# Editing a minibinder around thioredoxin's active-site tryptophan

A tryptophan sits on a loop just before the two catalytic cysteines of bacterial thioredoxin, offering a broad aromatic ring to any approaching protein. Thioredoxin is the target here, and the binder is a helical miniprotein of 73 residues.

Target sequence: MAGPNTLEFTDENFEAEVEGAGVPVLVDFWAEWCGPCQMLGPVIDELATDFNDRARVGKLDFDAAPQTAARFGVHSIPTVILFHEGKEVDRIVGLRPKADYQKRLEALLASA

Starting binder: SFIEELELILLQFEGTLRNNIDHFRMLIEALRENGPDSEADQRAFQRQVESFGKMVDHFARRLERAVERHLAQ

Modelled complex:
């Protein structure tokens, strides 16, 4: 279950919420049947809280949003994709420590 | 196409399987470092085993449904 600051991204809202965002966006591609994704979930919730008004942080259900997953060539989960100015600027495949995601978000905010 | 759908399912299975194997290795290392009797690490390992079974079932069902849709044409 997503935390209170964690956004839900879907095929229907991806363009507006992610590509149309005026701040960096972190998208966690996950699924309920994915063990490593479940380990990453709380980390994503922490990042959403830490960056609440500086970046958008959210989760995208791999099974429920197949068009977006296909569009970005997401072929394994968990995969986290970072967006800046509507474009993919980085991706992290597999489960990584929180600091890896945090550093990348901070770098995008510094370059803005 | 049907063939492209099967290929995509298998590609996604392979990548997700690789991530799951890496996660198993991390959990085994935790058991090695903290001891095999670590209750927290045992529970984490058990959760991954259960999730792994669900992941395999998920991809098996996707393959089955793709074949069923094709044969119904």
């Amino acid at each position: 279950m997503a935390g209170p600051n964690t956004l839900e991204f879907t095929d229907e809202n991806f363009e507006a919420e992610v590509e149309g965002a005026g701040v960096p966006v972190l998208v966690d591609f996950w699924a309920e049947w994915c063990g490593p994704c479940q380990m990453l979930g709380p980390v994503i919730d922490e990042l959403a809280t830490d960056f609440n008004d500086r970046a958008r942080v959210g989760k995208l259900d791999f099974d429920a949003a197949p068009q977006t997953a296909a569009r970005f060539g997401v072929h394994s989960i968990p995969t986290v994709i970072l967006f800046h100015e509507g474009k993919e600027v980085d991706r992290i495949v597999g489960l990584r420590p929180k600091a890896d995601y945090q550093k990348r978000l901070e770098a995008l905010l510094a370059s803005a | 196409s049907f063939i492209e759908e099967l290929e995509l399912i298998l590609l996604q299975f392979e990548g997700t399987l690789r991530n799951n194997i890496d996660h198993f290795r991390m959990l085994i290392e935790a058991l090695r470092e903290n001891g095999p009797d670590s209750e927290a690490d045992q529970r984490a390992f058990q959760r991954q085993v259960e999730s792994f079974g669900k992941m395999v079932d998920h991809f098996a069902r996707r393959l089955e449904r793709a074949v069923e849709r094709h044969l119904a044409q």

The binder's helix 2 gathers around that tryptophan, W33, while helix 1 runs from the target's H75–I77 loop to its helical residues P36 and M39. Each trial edits the baseline, meaning the best design so far. All structures and all gains or losses in binding are computed predictions, with no measurement to confirm them.

## Trial 1: N19H/R62M

N19 on helix 1 hydrogen-bonds to the backbone of target I77, and R62 on helix 2 grazes target F62. Replacing them with histidine and methionine is predicted to weaken binding. No reliable bound structure emerges. Histidine may be unable to reproduce the backbone bond, though the two edits cannot be judged separately.

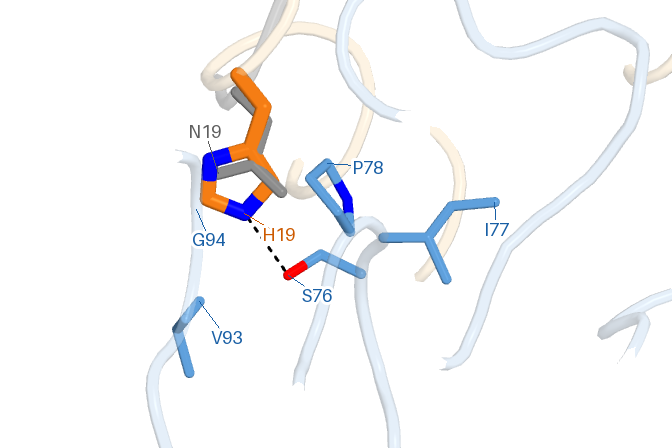
N19H beside target S76, I77 and P78, with the old side chain gray, the new one orange and target residues blue. These views use one predicted model apiece and draw its polar contacts as dashes; the text goes by what most predictions agree on, which may be fewer bonds.

## Trial 2: K54A

Alanine replaces a helix 2 lysine that lies against target W33. Predicted binding is about the same, so K54 stays. Alanine only brushes the ring, which suggests that the lysine's contact contributes little.

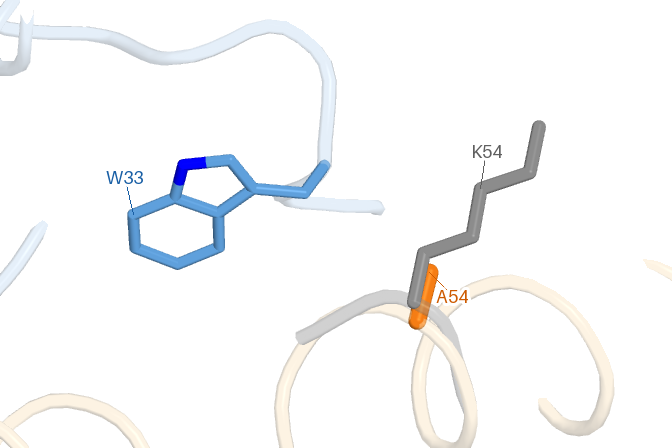
K54A next to target W33.

## Trial 3: M55K

The next binder residue, M55, also rests on target W33. With lysine here, the modelled interface deteriorates sharply. The binder's placement becomes uncertain, probably because a charged group is costly to bury where the nonpolar methionine meets the ring.

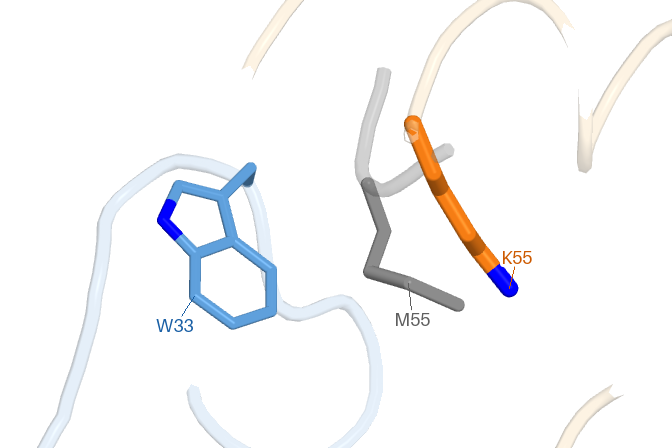
M55K and the target's W33.

## Trial 4: T16Y

T16 reaches target W33 from helix 1. The tyrosine variant is expected to be a weaker binder. There is no dependable model of its contacts, but a large ring may not fit between W33 and the neighbouring target loop.

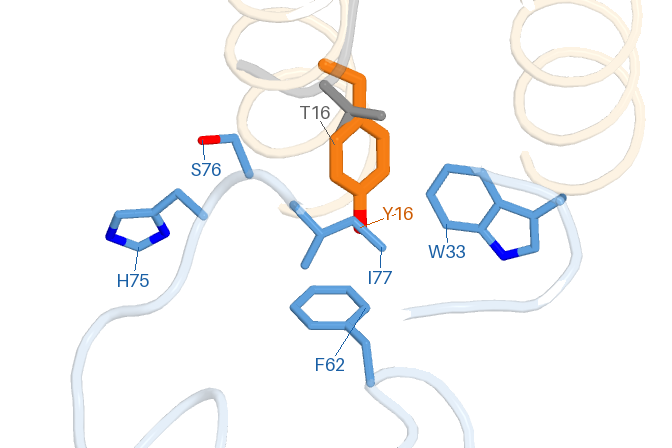
T16Y among target W33, F62, H75, S76 and I77.

## Trial 5: F59Y

This edit adds a hydroxyl to F59, a helix 2 residue in contact with target W33. It is predicted to impair binding. The complex cannot be modelled with confidence, perhaps because the hydroxyl lacks room or a polar partner.

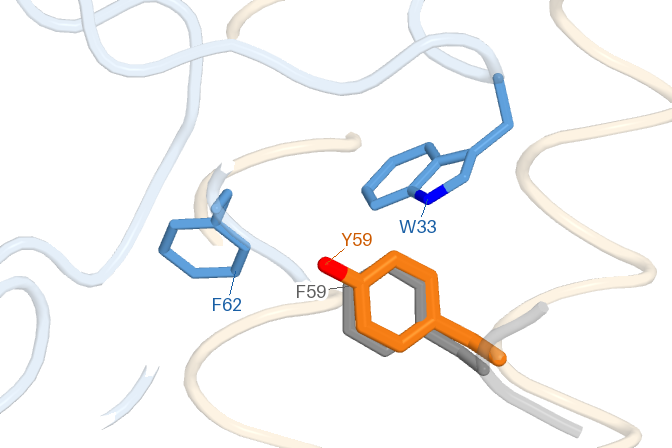
F59Y near target W33 and F62.

## Trial 6: H58L

H58 on helix 2 leans against target W33 and hydrogen-bonds to target D63. Leucine in its place is predicted to weaken binding greatly. No clear binding arrangement remains. Leucine has neither a flat ring nor polar side-chain atoms, and either loss could matter.

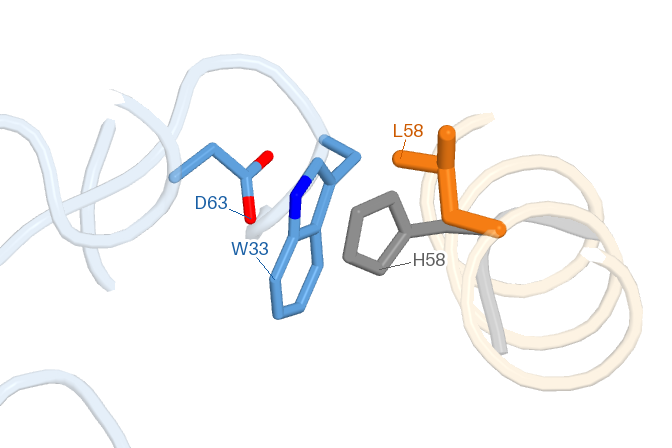
H58L with target W33 and D63.

## Trial 7: L11F/F59I

L11 on helix 1, which touches target H75, becomes aromatic, while binder F59 gives up its ring beside target W33. The modelled interface deteriorates, leaving the starting design as the baseline. The new contacts are uncertain. Phenylalanine might crowd H75, or isoleucine might cover W33 poorly, but this trial isolates neither effect.

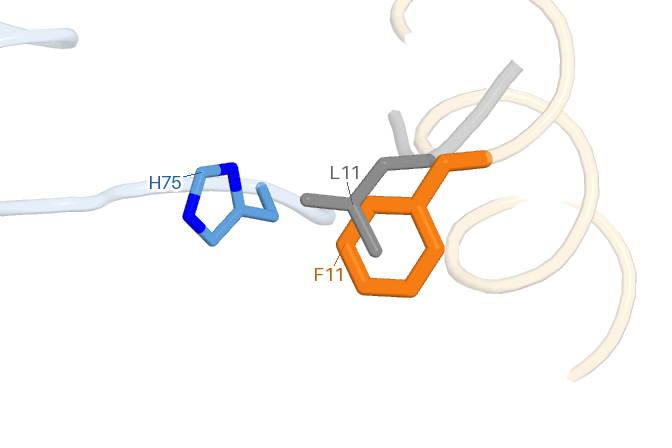
L11F beside target H75.

## Trial 8: T16N

Binder T16, lying against target W33, now becomes asparagine. The edit is predicted to strengthen binding and enters the baseline.

N16 keeps the W33 contact, adds one with target S76, and hydrogen-bonds to the backbone of target H75 and I77. An amide can both donate and accept hydrogen bonds, which suits a loop with exposed backbone groups. Asparagine probably reaches those groups without the bulk of tyrosine.

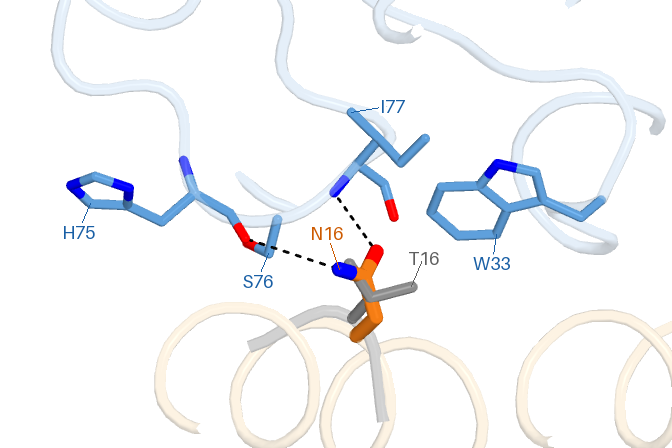
T16N with target W33, H75, S76 and I77.

## Trial 9: R18K

R18 on helix 1 makes no consistent contact with the target. Swapping it for lysine leaves predicted binding essentially unchanged, and the edit is dropped. Lysine keeps the positive charge and likewise finds no lasting partner, so little effect is unsurprising.

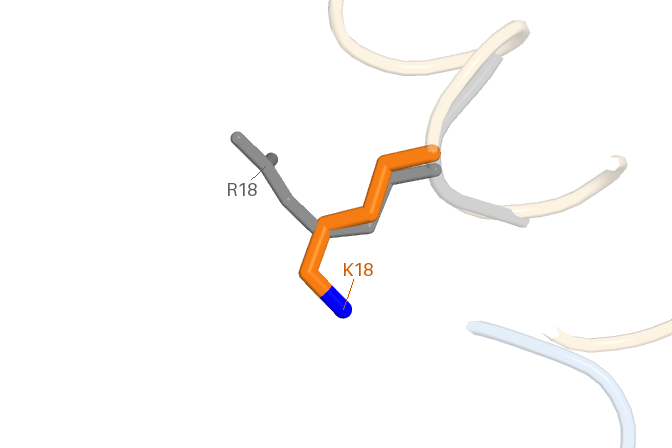
R18K, with no target residue near enough to draw.

## Trial 10: S51D

Aspartate replaces S51, a helix 2 residue that skims target W33 and G35. The variant is expected to bind about as well as the baseline, which keeps its serine. D51 sits more firmly against G35, but that contact may be too minor to matter, or offset by the cost of shielding a charge from water.

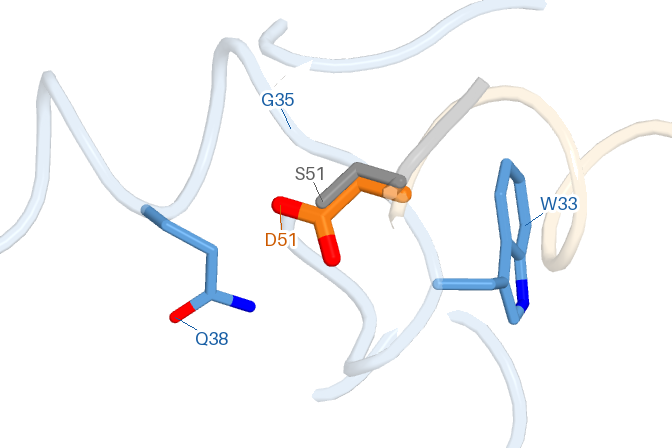
S51D near target W33, G35 and Q38.

## Trial 11: Q12Y

In the baseline, Q12 on helix 1 lies alongside target H75. Tyrosine here is predicted to impair binding and is not kept. It still touches H75, so the contacts do not explain the loss.

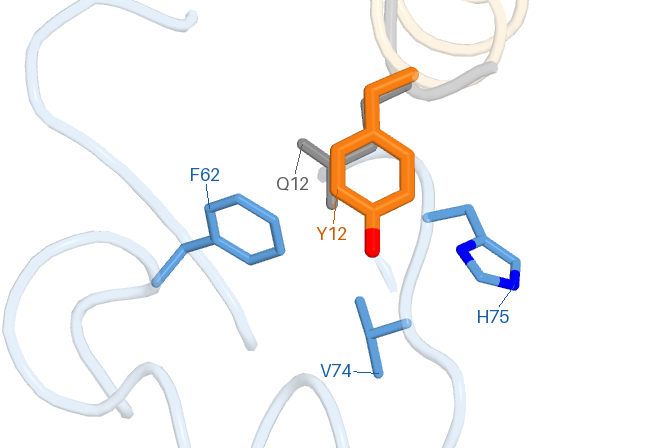
Q12Y beside target F62, V74 and H75.

## Trial 12: L8M

L8, early in helix 1, only just reaches target H75. With methionine, the modelled interface is neither better nor worse, and L8 remains. The longer side chain makes fuller contact with H75, though restraining such a flexible chain may cancel any benefit.

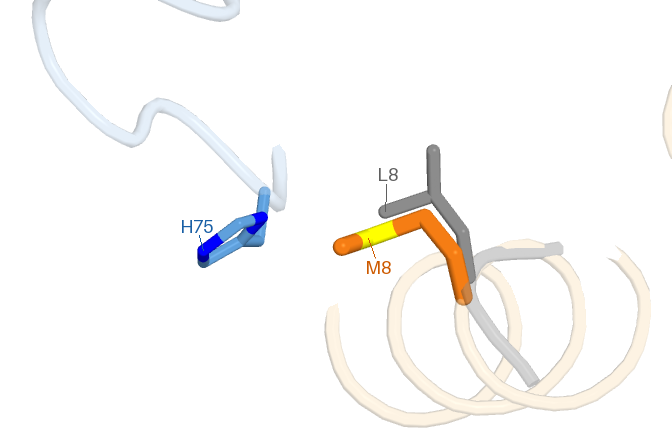
L8M next to target H75.

## Trial 13: H58F

Binder H58 still contacts target W33, although this baseline lacks its hydrogen bond to target D63. The phenylalanine variant is expected to be a much weaker binder and is set aside.

As with leucine, the binder cannot be placed reliably, so an aromatic ring alone seems insufficient. Histidine's compact shape and polarity near D63 probably matter, but the loss of that one bond cannot explain both results.

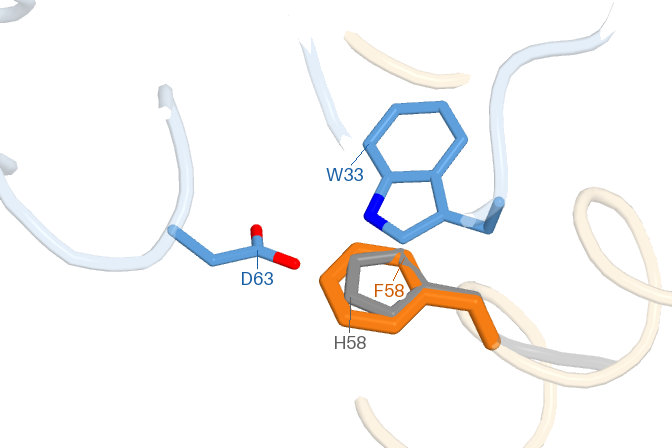
H58F with target W33 and D63.

## Trial 14: N20S

N20 on helix 1 sits against target P36. Shortening it to serine is predicted to improve binding, and the baseline becomes T16N/N20S.

S20 has no persistent target contact, while the bond from binder H58 to target D63 reappears. One plausible reading is that the polar amide fits awkwardly against proline's nonpolar ring, and removing it lets the binder settle.

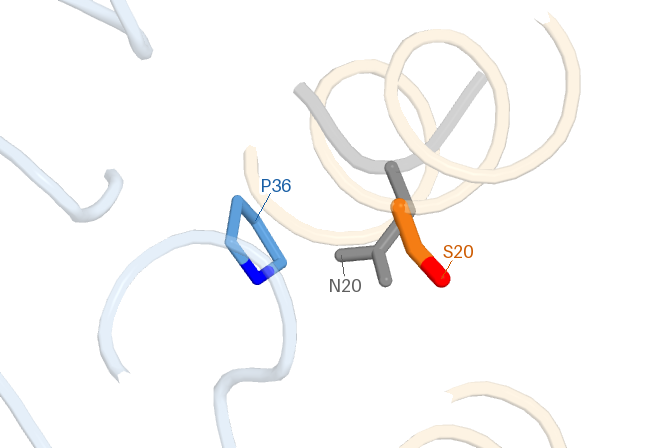
N20S beside target P36.

## Trial 15: H23L/S51A

H23 on helix 1 contacts target G35, P36 and M39, while S51 on helix 2 lightly touches target W33 and G35. With leucine and alanine in their places, the modelled interface improves, and both edits are carried forward.

L23 lies against P36 and M39, and A51 grazes target W33, G35 and Q38. The gain comes despite losses elsewhere: binder N16 and H58 lose their bonds to target H75 and D63 respectively, and binder M26 leaves target L95. Leucine plausibly suits the nonpolar proline and methionine, and alanine favors a helix, but neither edit is tested alone.

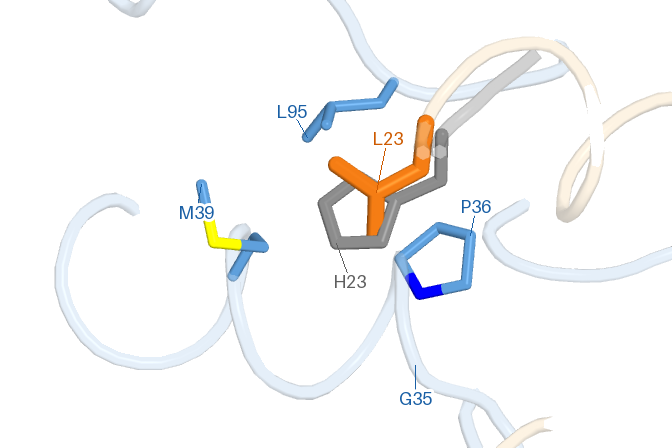
H23L among target G35, P36, M39 and L95.

## Trial 16: F59K

Lysine replaces binder F59, whose ring meets target W33. This is predicted to weaken binding severely, so F59 stays.

K59 still touches W33, but binder K54 no longer does, and binder Q12 and Q48 gain contacts with target F62 and G35 respectively. The binder may be shifting to accommodate the charge. Together with F59Y, this suggests that the position tolerates polar groups poorly.

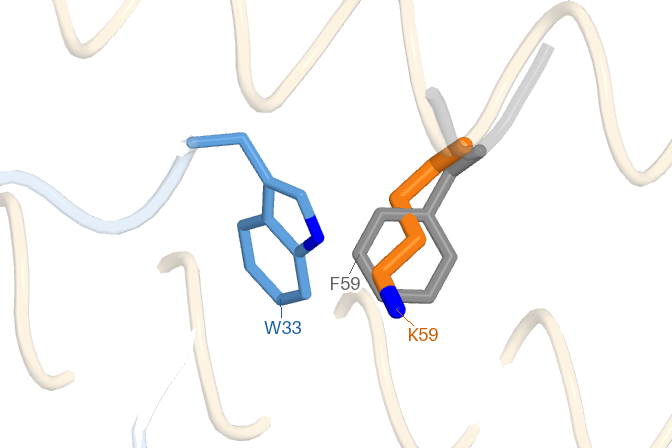
F59K against target W33.

## The final design: T16N/N20S/H23L/S51A

The best design overall is the one from trial 15. It is expected to be a far stronger binder than the start, and its interface is modelled with confidence.

Final binder: SFIEELELILLQFEGNLRNSIDLFRMLIEALRENGPDSEADQRAFQRQVEAFGKMVDHFARRLERAVERHLAQ

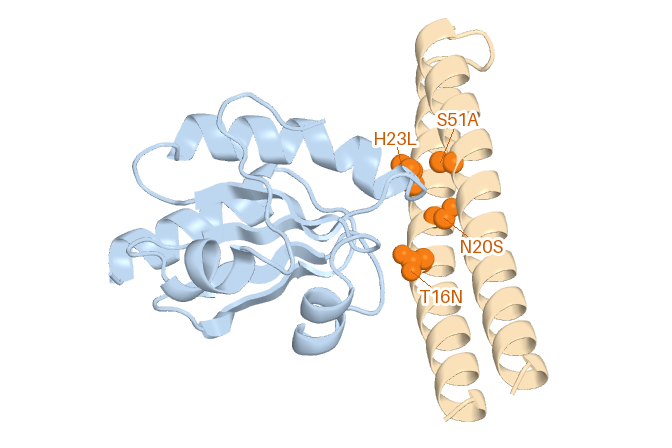
The whole final complex, with the target pale blue, the binder pale orange and the side chains that differ from the start as orange spheres.

## What this target wants from a binder

Around target W33, the predictions favor a nonpolar methionine at binder position 55, a compact, polar histidine at 58 and phenylalanine at 59. Binder K54 also touches the ring but appears dispensable.

Along the target's H75–I77 loop, they favor short amides at binder positions 16 and 19, both hydrogen-bonded to the I77 backbone, with binder L11 and Q12 resting against H75. Near target P36 and M39, they favor a small serine at binder position 20 and leucine at 23, the latter tested only with alanine at 51. Binder M26 adds a nonpolar contact with M39.

The predictions argue most strongly against lysine at binder position 55 or 59 and leucine or phenylalanine at 58, and also against tyrosine at 12, 16 or 59. Extra contact at positions 8 and 51 brings no computed gain by itself, so matching each side chain's size and polarity to its patch of the target appears more useful than enlarging the interface.